Biochemist: The target is peptide deformylase from a Marine Group I thaumarchaeote.

Target sequence: MRKRGLAFDFDNPQEDPKELTKELVEAMYKYEGLGLSACQIGVDLKVFSMIYDDKPIICFNPRITEYSEETTYIREGCLSFPGLWFPVERAHGVAVTFANEDGENMSGGFSQLSAKVFQHEYDHMLGKLYIDKVYGYKLRNARKKQNLWLRKRKNNGH

Starting minibinder: SEAVREEFVRILLKLFVKFGVNHPFNVNDIRHLRKGIRALARKVKARMAASGGSAGLSDETKAMIKRAKELYREVMAAAGEDPEDDINF

Modelled complex:
């Protein structure tokens, strides 16, 4: 879960970049996600897909070069921690660089939902989990809710 | 040159963050660079309209916009393109 992906090497590719793109995009649609990191399909590379303007785009070796000062909170969960949700602070906008599937240099700004998706997938790629952004009181409260939810499932379990 | 384009993109991205522009682009595609500065122009015009003109922009932001326009002119001139309709903001 906390494994860091390796940089994708366009001069000596670890995977065929076009086949990896196809696999990621298909998986993203199958799971109805706004984004998907390669590590979530068992590929330990710095690559993720995301939806932009109702179309998939692919981000190889992404970097966030600037975060907006404005932030928002959004509730995030993870399949590895069922029943554990809490607000996570994300920058409202980001400036980024990445490569496309042909290895061409891309840059961009993302804002609002797209910025949140990019930051979420970027952190996954770095082996950072959304839980690492929550401290103290908030984590303890979320753990209490998770424990109660798990206890109810066990008590109701047949 | 590549150095001019790199500096232009760097400043453009900082402005994208300041103005909340949602626009990915290929840095080597002149049409994408044109679309990028047009996307920025729309956001800048909207903010100026909401805040009573250019007085709503910080001196730093105004300087960044001025520099971006200077660099854009150089990038477009090297490509044989007319930049002026894109930077009227």
């Amino acid at each position: 879960m906390r494994k860091r992906g390796l940089a994708f090497d366009f001069d000596n590719p670890q995977e065929d970049p076009k086949e990896l793109t196809k696999e990621l995009v298909e998986a993203m649609y199958k799971y109805e996600g706004l984004g998907l990191s390669a590590c979530q399909i068992g590929v330990d590379l710095k690559v993720f897909s995301m939806i932009y303007d109702d179309k998939p785009i692919i981000c190889f070796n992404p970097r966030i070069t600037e975060y907006s000062e404005e932030t928002t909170y959004i509730r995030e969960g993870c399949l590895s921690f069922p029943g554990l949700w809490f607000p996570v602070e994300r920058a409202h906008g980001v400036a980024v660089t990445f490569a496309n599937e042909d290895g061409e240099n891309m840059s961009g700004g993302f804002s609002q939902l797209s910025a949140k998706v990019f930051q979420h997938e970027y952190d996954h790629m770095l082996g950072k989990l959304y839980i690492d952004k929550v401290y103290g009181y908030k984590l303890r409260n979320a753990r209490k809710k998770q424990n109660l939810w798990l206890r109810k499932r066990k008590n109701n379990g047949h | 040159s590549e150095a001019v384009r790199e500096e232009f993109v760097r400043i453009l991205l900082k402005l994208f963050v300041k103005f909340g522009v949602n626009h990915p682009f290929n840095v080597n595609d002149i049409r994408h660079l044109r679309k990028g500065i047009r996307a920025l122009a729309r956001k800048v015009k909207a903010r100026m309209a909401a805040s009573g003109g250019s007085a709503g922009l910080s001196d730093e932001t105004k300087a960044m916009i001025k520099r971006a326009k200077e660099l854009y002119r150089e990038v477009m001139a090297a490509a044989g393109e007319d930049p002026e309709d894109d930077i009227n903001f």

Structural biologist: Every structure and every shift in binding here is predicted by computation, not measured.

Biochemist: What happens in the first round, with L13P and M48I?

Structural biologist: Binder Leu13, in the first helix, rests against target Ser107 and Gly108, while Met48, in the binder's second helix, has no steady contact. Together the changes are predicted to stabilize the complex, and both are kept. Pro13 sits against target Ala95 and Gly108, Ile48 stays unengaged, and hydrogen bonds to target Glu104 and Asn105 disappear. A compact residue may suit this patch of small side chains, but neither change can be credited separately.

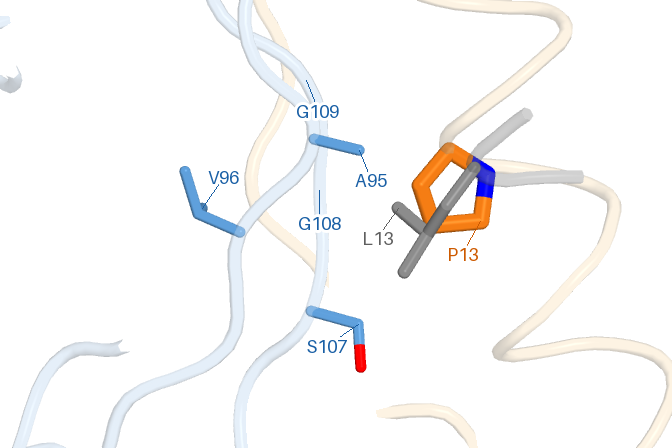
L13P near target Ala95, Ser107 and Gly108, with the old side chain gray, the new one orange and target residues blue. Here and below, any dashes link polar atoms that lie close in one sampled model; the description keeps to bonds found in a majority of the models.

Biochemist: What about H23Q on top of those?

Structural biologist: His23, in the binder's strand, pairs its backbone with that of target Gly109. Glutamine is predicted to stabilize the complex, giving the best design so far. It preserves the pairing and adds a hydrogen bond to target Tyr52, which may explain the gain.

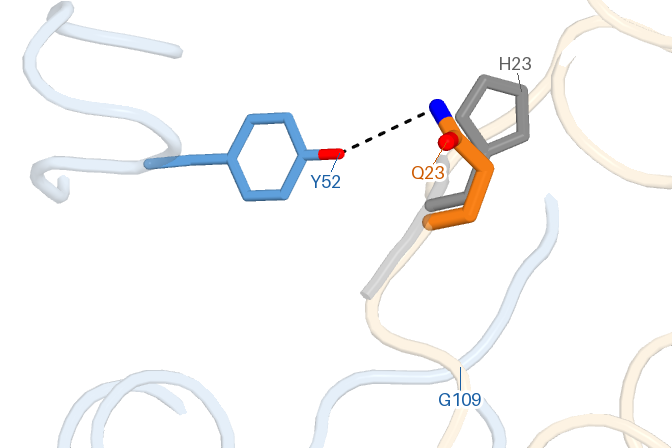
H23Q with target Tyr52 and Gly109.

Biochemist: How do V21Y and P24E fare together?

Structural biologist: Binder loop residue Val21 only grazes target Gly109, Phe110 and Ser111, whereas Pro24, in the binder's strand, nestles against target Tyr52, Phe98 and Phe110. The pair is predicted to destabilize the complex greatly and is dropped. The binder shifts, Tyr21 makes little contact, Glu24 loses target Phe110, and hydrogen bonds to target Ser111 and Ser114 go. A charge probably suits that aromatic cluster poorly, though the tyrosine could contribute too.

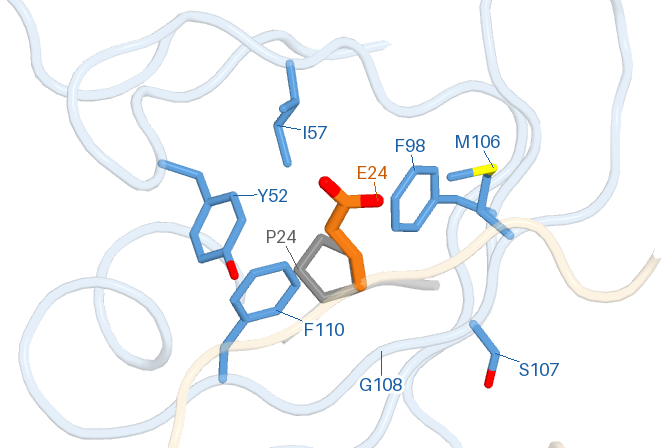
P24E beside target Tyr52, Phe98 and Phe110.

Biochemist: And D82S?

Structural biologist: Asp82 lies in a binder loop with no lasting target contact. Predicted stability is essentially unchanged, so aspartate stays. Serine finds no partner either, which is presumably why the swap matters so little.

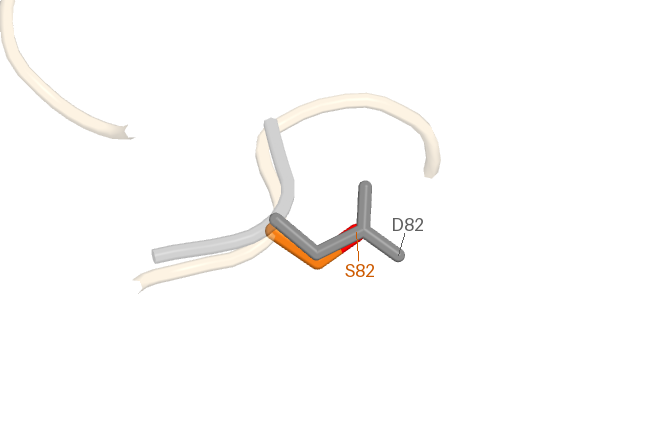
D82S, with no target residue near enough to draw.

Biochemist: What do P13Y and V17W do?

Structural biologist: Both are in the binder's first helix, where Pro13 touches target Gly108 and Val17 meets target Ser68, Val94 and Ala95. This round is predicted to destabilize the complex severely and is discarded. The binder can no longer be placed reliably, so there are no new contacts to read. Two large aromatics may simply not fit where the helix lies close to the target.

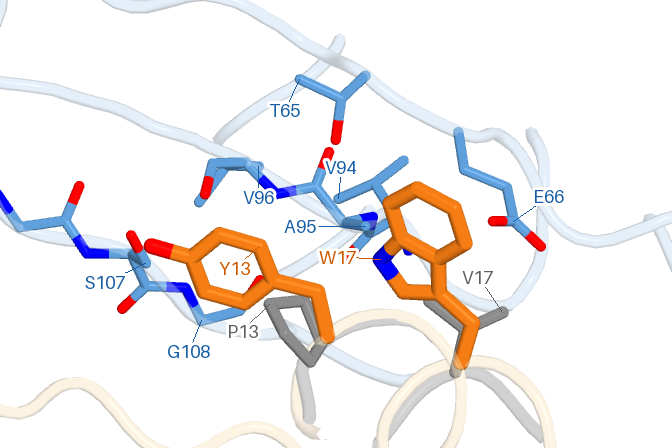
P13Y and V17W laid onto the earlier design's pose, near target Val94, Ala95 and Gly108.

Biochemist: How about N22S?

Structural biologist: Binder loop residue Asn22 leans on target Tyr52 and Phe110 and hydrogen-bonds to target Tyr52, Ser111 and Ser114. The complex is predicted to be about as stable with serine, and asparagine remains. Serine keeps the bonds involving backbone atoms and the Phe110 contact, loses the packing against Tyr52, and trades the Ser114 bond for another to Ser111. The exchange seems roughly even.

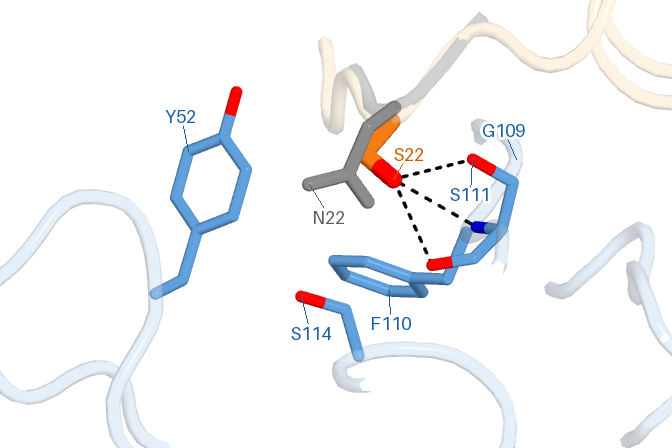
N22S among target Tyr52, Phe110, Ser111 and Ser114.

Biochemist: What does N26R do?

Structural biologist: Asn26, at the end of the binder's strand, touches target Met106. The change is predicted to stabilize the complex and joins the best design so far. Arg26 keeps that contact and lies against target Glu104, forming a salt bridge with it. Next door, binder Val27 regains its backbone bond to target Asn105 and settles against Asn105 and Met106. The long, positive side chain probably fastens this end of the strand.

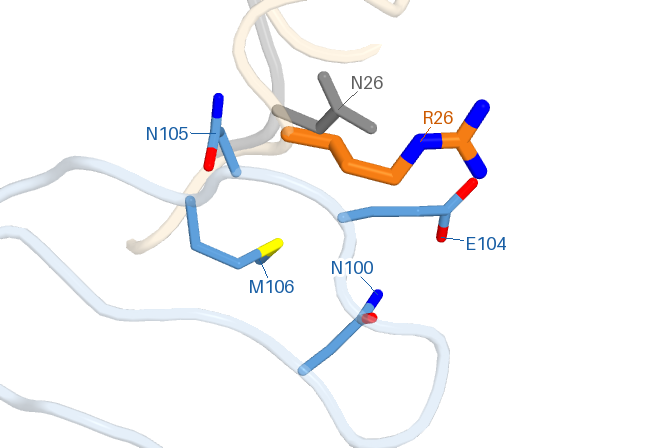
N26R with target Glu104, Asn105 and Met106.

Biochemist: And K14L with F16S?

Structural biologist: In the binder's first helix, Lys14 just brushes target Glu66, and Phe16 covers target Gly108 and Gly109. A large destabilization is predicted, so neither is kept. Leu14 does contact Glu66, but Ser16 scarcely reaches Gly109. Binder Val17 slides off target Ser68 and Ala95, and binder Gly20 loses its bond to target Ser111. Glycines leave backbone exposed for a ring to cover, so losing phenylalanine is the likelier cause, although the two changes are not separated.

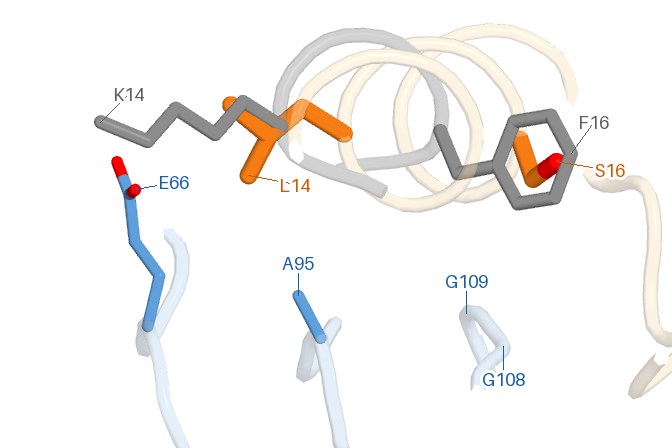
K14L and F16S near target Glu66, Gly108 and Gly109.

Biochemist: What comes of F25L plus R26Y?

Structural biologist: Binder Phe25 pairs its backbone with target Ser107 and lies over Ser107 and Gly108, while Arg26 contacts target Glu104 and Met106. The combination is predicted to destabilize the complex sharply and is set aside. Leu25 keeps the backbone bond but stops packing against Ser107, Tyr26 keeps its neighbors without the salt bridge, and binder Pro24 loses target Phe98. The missing ring at 25, the missing charge at 26, or both could be responsible.

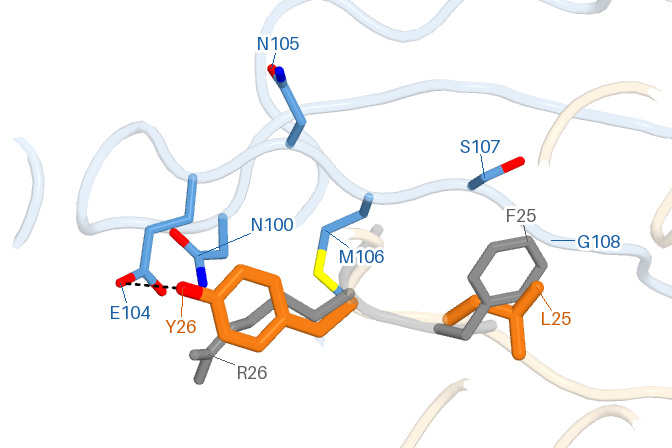
F25L and R26Y along target Glu104, Met106, Ser107 and Gly108.

Biochemist: What about P24E by itself?

Structural biologist: Binder Pro24 still sits against target Tyr52, Phe98 and Phe110. Even alone, glutamate is predicted to destabilize the complex greatly, so proline stays. Glu24 gains a hydrogen bond to Tyr52 but loses Phe110, and binder Val27 comes away from target Asn105. The new bond probably cannot repay the cost of stripping water from a carboxylate. This change could account for the earlier result with V21Y.

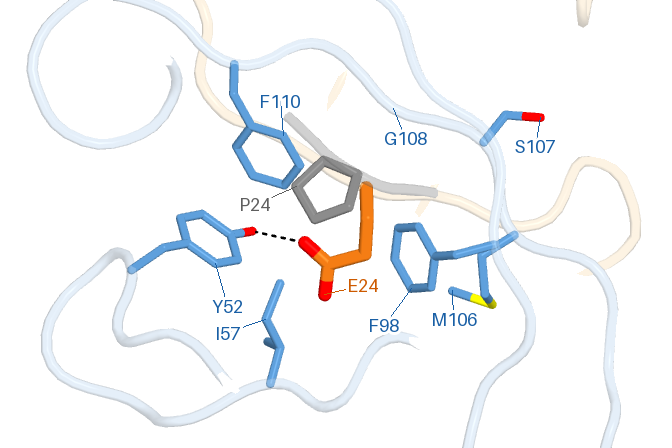
P24E with target Tyr52, Phe98 and Phe110.

Biochemist: And F25A?

Structural biologist: That removes the binder ring lying across target Ser107 and Gly108. The prediction is a heavily destabilized complex, and phenylalanine is retained. No dependable bound arrangement emerges. Alanine could in principle make the same backbone bond, so the ring itself appears to help seat the strand.

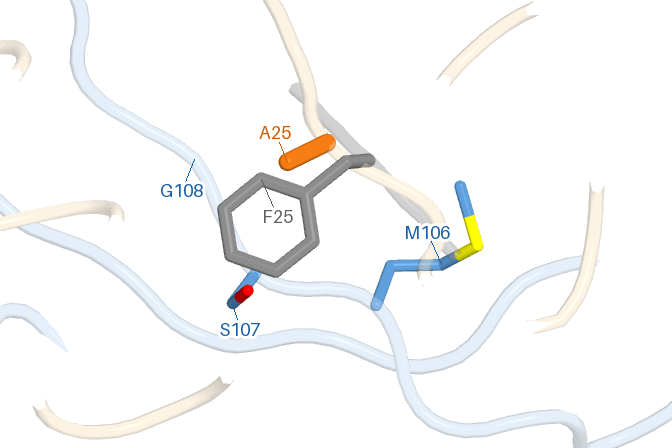
F25A beside target Met106, Ser107 and Gly108.

Biochemist: How does the round with K14R and R26N go?

Structural biologist: Binder Lys14 hardly contacts target Glu66, and binder Arg26 has its salt bridge to target Glu104. The pair is predicted to destabilize the complex and is not adopted. Arg14 forms a salt bridge with Glu66, but Asn26 holds only target Met106, and binder Val27 loses target Asn105 and Met106. Undoing the earlier gain at 26 seems to outweigh the new bridge.

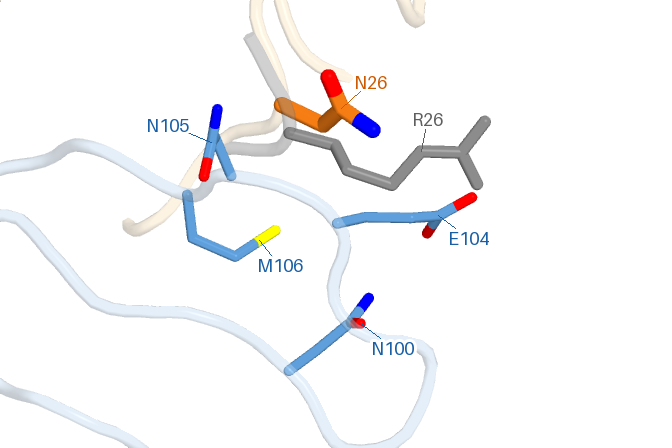
R26N near target Glu104, Asn105 and Met106.

Biochemist: What happens with V21L?

Structural biologist: Val21, in the binder's loop, skims target Gly109, Phe110 and Ser111. Leucine is predicted to destabilize the complex, so valine stays. The backbone bond to Ser111 passes from binder Gly20 to Leu21. Along the helix, Phe16 loses target Gly108, Val17 exchanges target Ser68 for Gly93, and Lys14 gains a salt bridge to target Glu66. The larger residue may nudge loop and helix into a poorer fit.

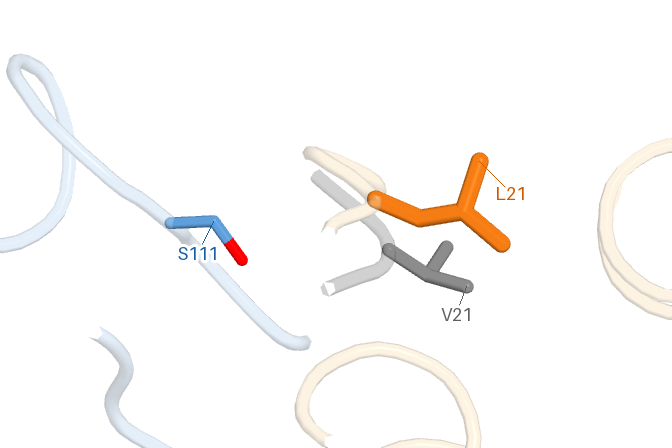
V21L with target Ser111.

Biochemist: And F16Y together with R26M?

Structural biologist: Binder Phe16 lies on target Gly108 and Gly109, and binder Arg26 on target Glu104 and Met106. These changes are predicted to destabilize the complex strongly, and both are dropped. The replacements keep those neighbors, and binder Gln23 bonds to target Tyr52, but the salt bridge goes, as does binder Val27's hold on target Asn105 and Met106. The lost charge probably matters, though the contacts don't fully explain so large an effect, and tyrosine's hydroxyl may add a cost.

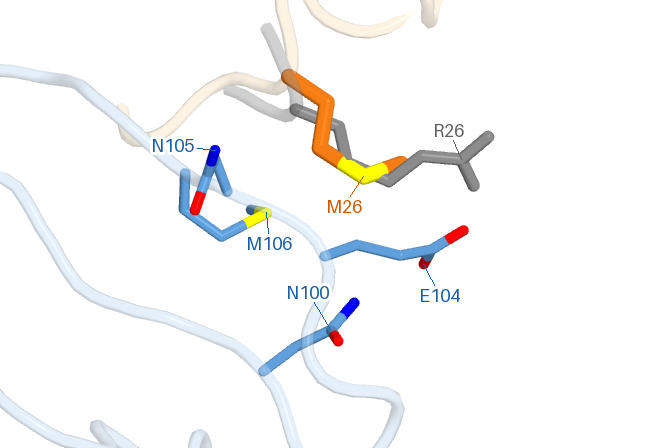
R26M beside target Glu104, Asn105 and Met106.

Biochemist: What does K14R do alone?

Structural biologist: Binder Lys14 has only a glancing contact with target Glu66. Arginine is predicted to leave stability about where it is, so lysine remains. The salt bridge to Glu66 forms again, perhaps too exposed to water to add much. That points to R26N as the source of the loss when the two are combined.

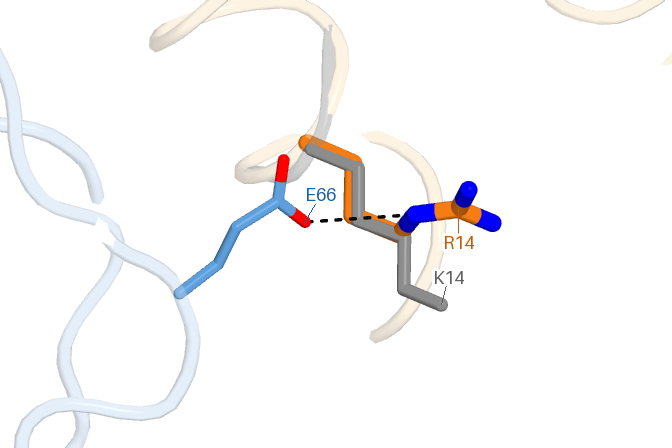
K14R with target Glu66.

Biochemist: Which design comes out best overall?

Structural biologist: The one carrying L13P, M48I, H23Q and N26R. Its interface is modelled with confidence, and its complex is predicted to be far more stable than the starting one.

Final sequence: SEAVREEFVRILPKLFVKFGVNQPFRVNDIRHLRKGIRALARKVKARIAASGGSAGLSDETKAMIKRAKELYREVMAAAGEDPEDDINF

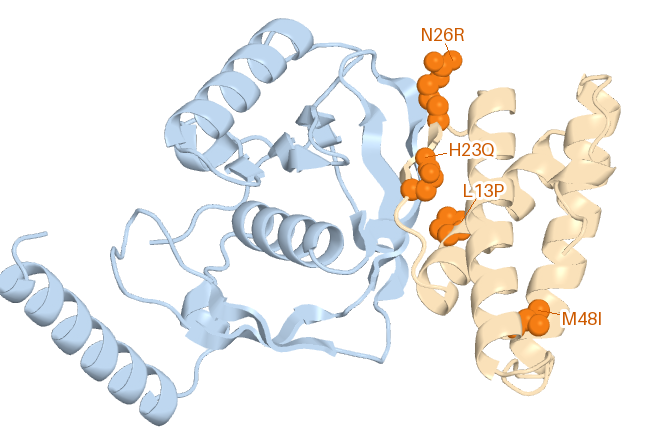
The final complex, with the target pale blue, the binder pale orange and side chains that differ from the start as orange spheres.

Biochemist: So what does this target want from a binder?

Structural biologist: The predictions favor a binder segment, residues 23 to 27, that pairs its backbone with target Gly109, Ser107 and Asn105. Along it they favor proline at 24 against the target's aromatic cluster, phenylalanine at 25 over target Ser107 and Gly108, and arginine at 26 to reach target Glu104. Glutamine is preferred to histidine at 23, although its bond to target Tyr52 comes and goes and is absent from the final model.

In the binder's helix, they favor compact residues at 13 and 17 around target Ala95, and phenylalanine at 16 over the target's glycines, though that evidence comes from paired changes. The binder's loop does well with Gly20 bonded to target Ser111, valine at 21, and a small polar residue at 22.

They disfavor a negative charge at binder position 24, a tiny side chain at 25, losing the positive charge at 26, and extra bulk at 21 or at 13 and 17 together. An added salt bridge to target Glu66 brings no clear predicted benefit.